Mutating a minibinder against a TPM domain-containing protein

The target is a TPM domain-containing protein from Cytophagales.

Target sequence: MNNLKHILLLTLLLIAGYNAKSQHDNQQTNPDIPEIKSYVNDYADILTEKEEGQLTVLLRSLEDSIGSQLVILSIDSLSGHTIKEFSLQIASIAKIGRANYDDGILITFARYDRQVRIEVGYGLEQIIRDEIAKKIIDSTMIPEFRNGDFYAGLRKGSEEIIHLICSNPELVGKR

Starting binder: MKKRESESSTMWADIEADSEEEAEEAAKEIAKEYLESLPPDEQDQEVEVTIQKYEDGIAYVIIAFTDR

No experiment stands behind these structures or binding outcomes; all are computed predictions.

The starting binder is our incumbent, the design to beat. Its loop residue E5 only grazes target D130. What is the binding outcome of E5F?

Result: A predicted reduction. The phenylalanine rests against target V120, but that contact apparently does not repay swapping a soluble side chain for an oily one.

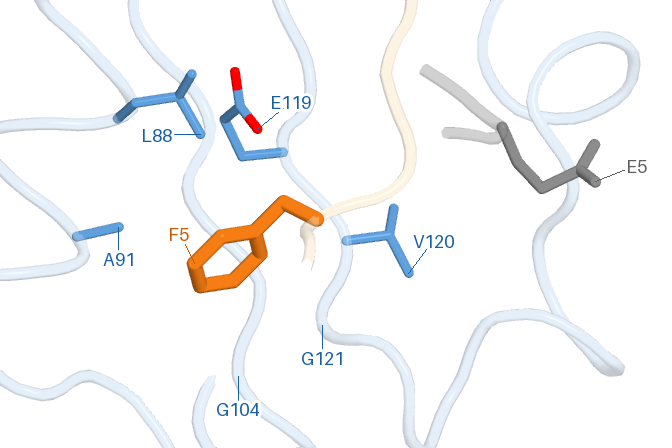
E5F near target V120, with the old side chain gray, the new one orange and target residues blue. Each close-up shows one of several predicted models, with close polar atoms joined by dashes; the text follows the consensus of the predictions, so the two can differ.

Binder Y34 lies against target Q115 and hydrogen-bonds to it, while binder I62 contacts target D138 and I142. What verdict would you give changing both along with E5, in E5V/Y34N/I62S?

Result: Unfavourable; predicted binding goes down. V5 finds no lasting partner, and N34 and S62 scarcely reach the target. Shorter side chains probably leave gaps, though no single mutation can be blamed.

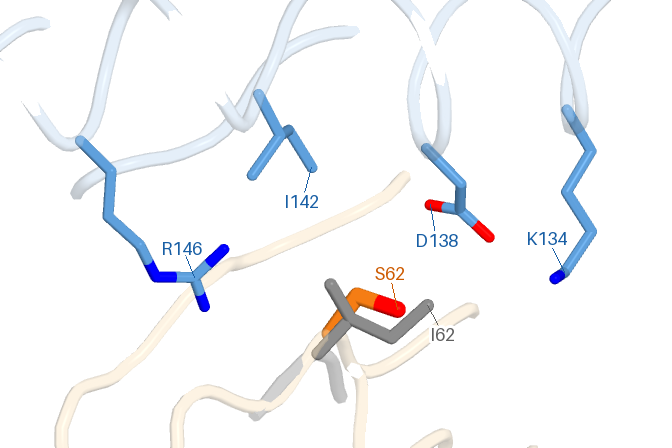
I62S beside target D138, I142 and R146.

M11, in the binder's first strand, leans on target Q115. How does binding shift, if at all, with M11W?

Result: It shifts far downward in the prediction, and no reliable bound arrangement emerges. The rigid indole may not fit where flexible methionine does.

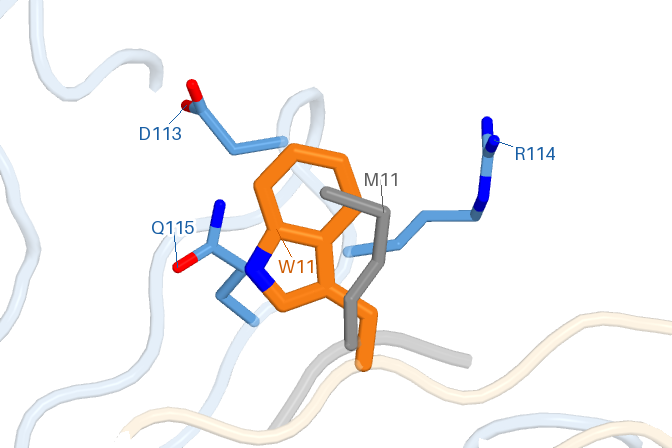
M11W beside target D113, R114 and Q115.

Further along that strand, D14 forms a salt bridge with target R146. Does D14G reduce the binder's hold?

Result: Yes, the predicted hold is reduced. Glycine merely brushes target R114, and both the salt bridge and binder A13's backbone hydrogen bond to target R146 disappear. Lost charge and a looser strand could each contribute.

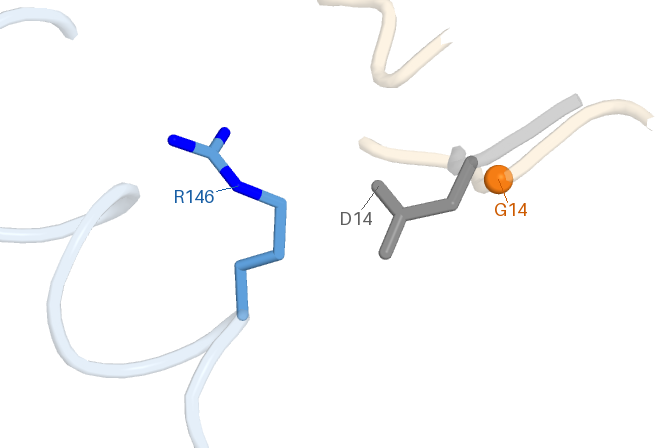
D14G beside target R146.

Binder K2, in the N-terminal loop, has no consistent target partner. With K2H, would the binder hold on more firmly?

Result: No, about as firmly as before, by prediction, so the incumbent stays. Histidine meets target D102 and Y122, and binder R4 meets target V120. Added contacts need not mean a better design.

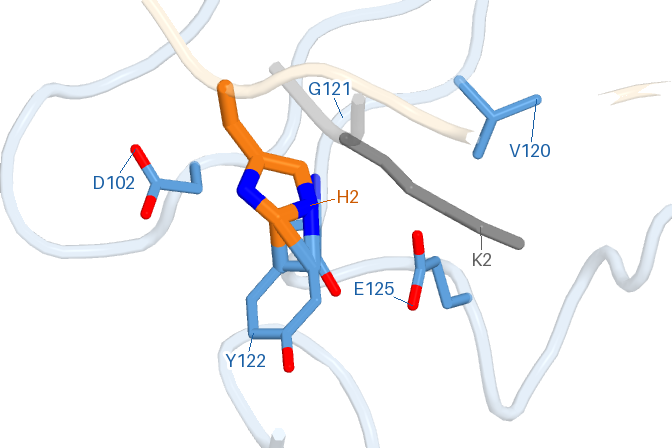
K2H near target D102, V120 and Y122.

F65, in the binder's third strand, also makes no lasting contact with the target. What is the outcome of F65P?

Result: A reduction in computed binding. Proline finds no partner either, and elsewhere the binder loses A13's hydrogen bond to target R146, E42's contact with target T82 and D67's salt bridge to target K84. Proline lacks a backbone NH and suits strands poorly, so it may distort the fold supporting them.

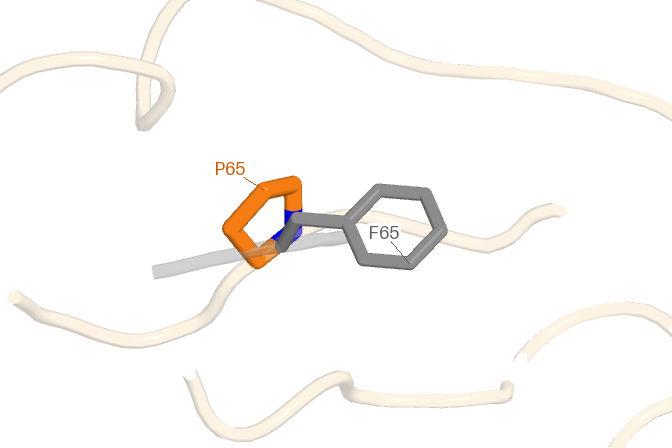
F65P, with no target residue near enough to draw.

Binder W12 nestles among target F109, R114, Q115, V116, I142, F145 and R146, pairing backbones with R114. Binder S8 skims target R117, and Q52, in the second strand, hydrogen-bonds to target R146 and the backbone of target D138. What is your verdict on S8Q/W12V/Q52E?

Result: Very unfavourable; predicted binding falls sharply, with no dependable complex to inspect. Removing the large aromatic ring is a plausible cause, but this step cannot separate it from the other mutations.

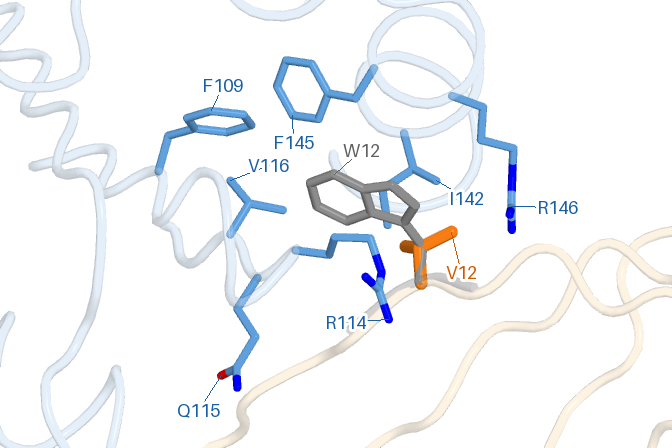
W12V among target F109, I142, F145 and R146.

Return to binder D14 and its salt bridge with target R146. Which way, if any, does binding move with D14E?

Result: Predicted binding moves upward, and this variant becomes the incumbent. Glutamate bridges to both target R114 and R146 and lies against the latter. Its extra methylene probably supplies the reach to engage both arginines.

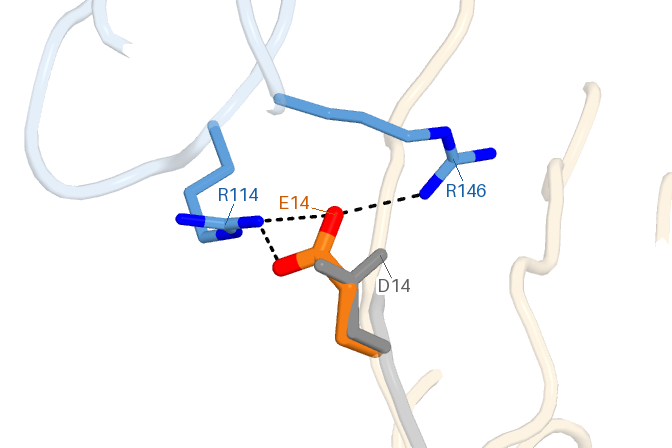
D14E with target R114 and R146.

In this incumbent, binder loop residue S6 hydrogen-bonds to target D130. Does S6G loosen the hold?

Result: No, the modelled hold is essentially unaffected, and serine stays. Glycine only grazes target D130, suggesting that the hydrogen bond offers little net benefit.

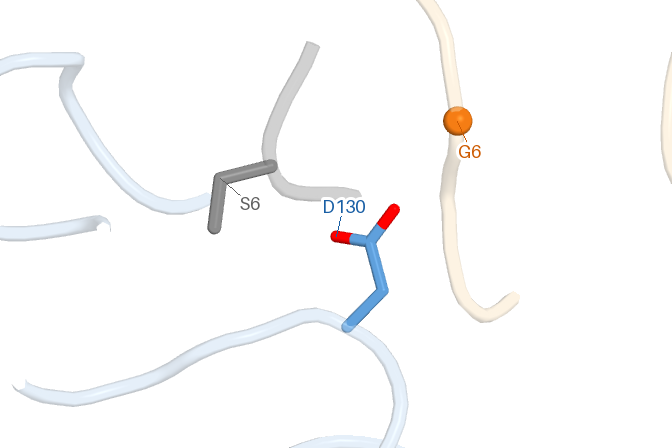
S6G beside target D130.

Y60, in the binder's third strand, rests against target R146. Would Y60W give a firmer hold?

Result: No, a far weaker one is predicted, and the binder cannot be placed with confidence. Both rings can stack against arginine, so the trouble may be tryptophan's bulk or shape.

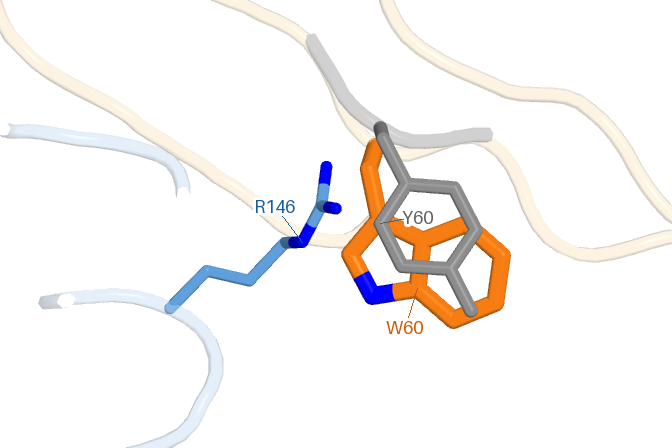
Y60W beside target R146.

Binder E7 now forms a salt bridge with target R117 and a backbone hydrogen bond to target D130, close to the like charge of target E119. Binder E42 touches target T82 near another acid, target E85. What comes of changing both along with the nestled W12, in E7V/W12D/E42L?

Result: A large predicted reduction, with no trustworthy bound structure. Any relief from charge repulsion is probably outweighed by placing aspartate among hydrophobic residues, although the mutations are not tested separately.

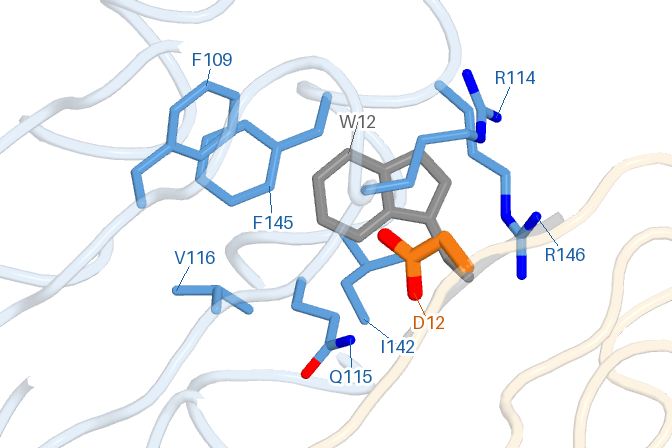
W12D among target F109, V116, I142 and F145.

Binder T10 pairs backbones with target V116 and touches target I137 and I142. How would you judge T10V?

Result: Neutral; predicted binding is flat, and threonine stays. Valine keeps those contacts and adds target K134, while binder S8 gains a hydrogen bond to the backbone of target I118. The shared branched shape may matter more than the hydroxyl.

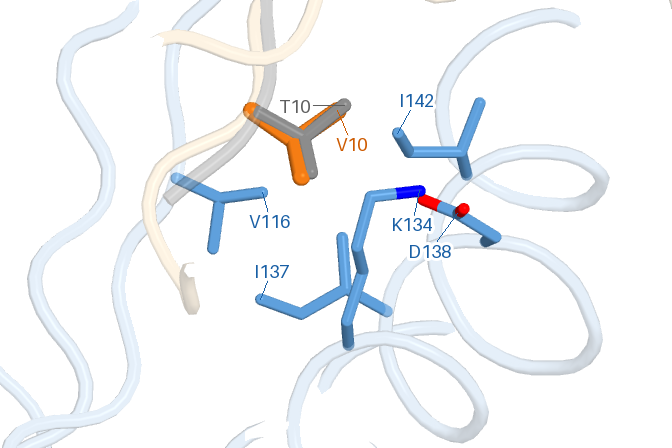
T10V near target V116, K134, I137 and I142.

Binder M11 contacts target Q115, binder loop residue L38 contacts target T82, and binder I62 meets target D138 and I142. How does binding respond, if at all, to M11R/L38E/I62V?

Result: It drops steeply in the prediction. Each new side chain keeps its predecessor's partners, and binder E14 merely stops lying against target R146. The contacts do not explain so large a fall.

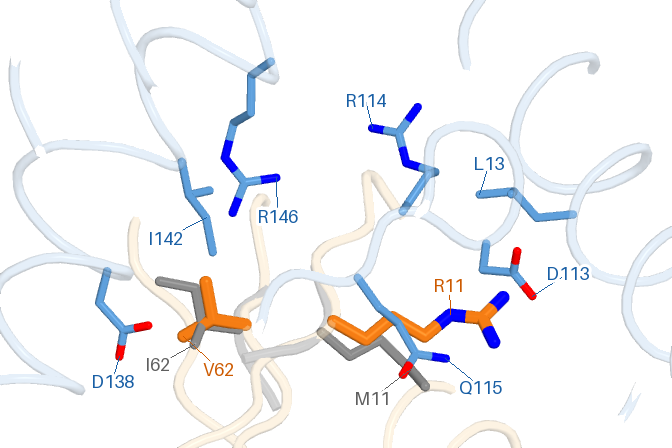
I62V and M11R with target Q115, D138 and I142.

Recall that binder E7 sits by target R117 and E119, W12 fills the hydrophobic site, and A13's backbone bonds to target R146. Does E7N/W12F/A13V weaken the hold?

Result: No, the predicted hold becomes firmer, and all three mutations enter the incumbent. N7 trades the old contacts for a backbone hydrogen bond to target R117, with no charge to repel target E119. F12 keeps the backbone pairing and most of the packing, apart from target Q115 and V116, and V13 keeps its backbone bond. Less repulsion or valine's liking for strands could help, but neither is isolated.

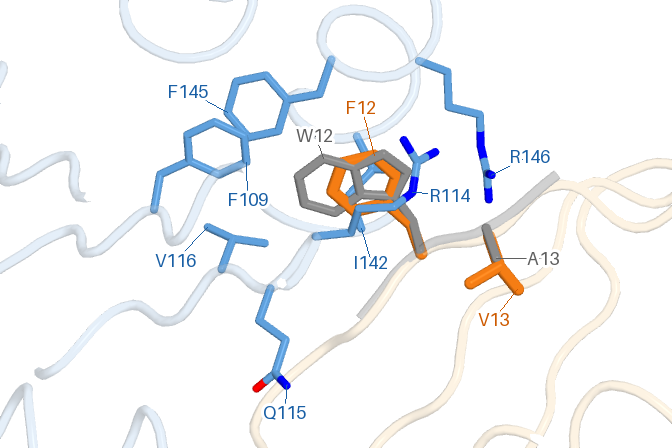
W12F and A13V near target F109, R114, F145 and R146.

Binder Q52 still hydrogen-bonds to target R146 and the backbone of target D138. Would the binder grip more firmly with Q52L?

Result: No, far less firmly by prediction, and no convincing complex forms. Leucine's side chain cannot make either hydrogen bond, which suggests that this polar link matters.

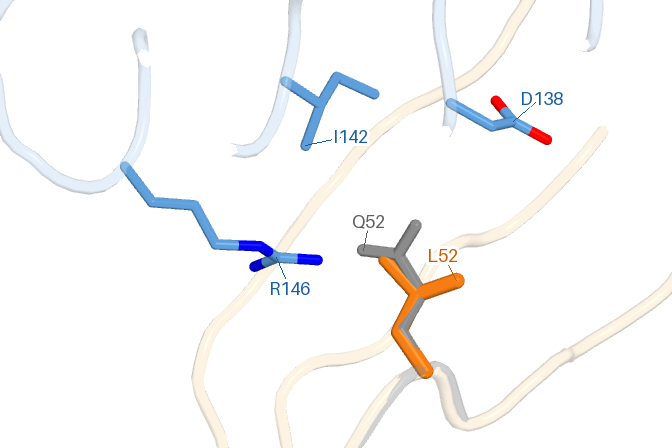
Q52L near target D138, I142 and R146.

Binder S6, now next to N7, still hydrogen-bonds to target D130. What is the outcome of S6G in this setting?

Result: A predicted improvement, and G6 joins the incumbent. Glycine again hardly reaches target D130, but binder N7 gains a backbone hydrogen bond to it. Binder T10 also gains a hydrogen bond to target D138, and binder D67 a salt bridge to target R117. Since the same mutation is neutral earlier, glycine's flexibility may pay only with suitable neighbours.

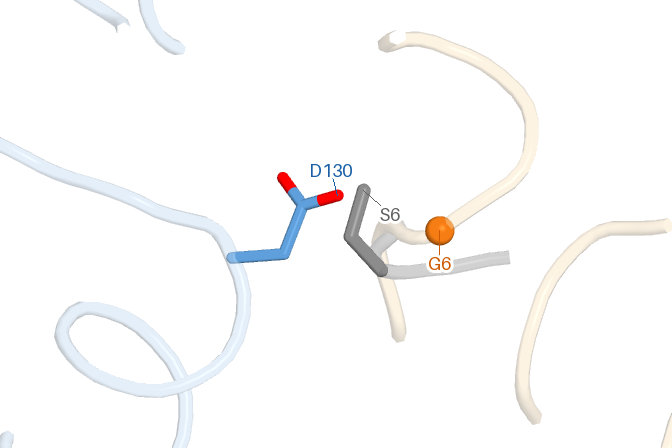
S6G with target D130.

Binder F12 sits among target F109, R114, I142, F145 and R146. What verdict would you give the reversal F12W?

Result: Neutral; computed binding is flat, and phenylalanine stays. Tryptophan regains target Q115 and V116, while binder T10 loses its bond to target D138. Either ring seems to serve, hinting that the earlier triple mutation owes its gain more to E7N, A13V or both.

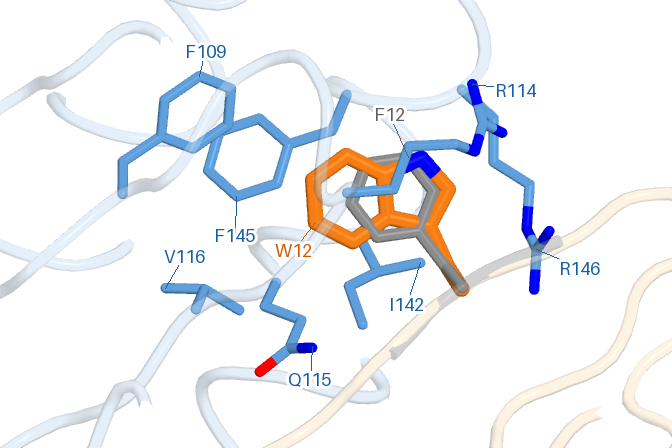
F12W among target F109, Q115, V116 and F145.

The best design carries S6G/E7N/W12F/A13V/D14E. It is predicted to bind far better than the start, with a confidently modelled interface.

Final binder: MKKREGNSSTMFVEIEADSEEEAEEAAKEIAKEYLESLPPDEQDQEVEVTIQKYEDGIAYVIIAFTDR

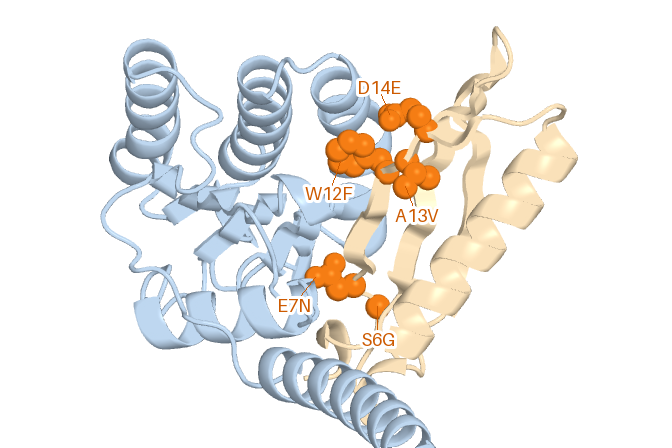
The final complex, with the target pale blue, the binder pale orange and side chains that differ from the start as orange spheres.

What, then, does this target want? The predictions favour a binder strand that pairs with target V116 and R114 through positions 10 and 12. They favour threonine or valine at binder position 10, an aromatic ring at 12 against target F109, I142 and F145, and glutamate at 14 to reach target R114 and R146. That last arginine also engages binder Q52, Y60 and the backbones of 13 and 61, and both the glutamine and the tyrosine are best kept.

In the binder's loop, the predictions favour glycine at 6 once N7, F12 and V13 are present. They support keeping M11 and, on evidence from combined mutations only, Y34, L38 and I62. They argue against tryptophan at 11 or 60, leucine at 52, phenylalanine at 5, glycine at 14, proline in the supporting strand at 65 and, probably, a small or charged side chain at 12.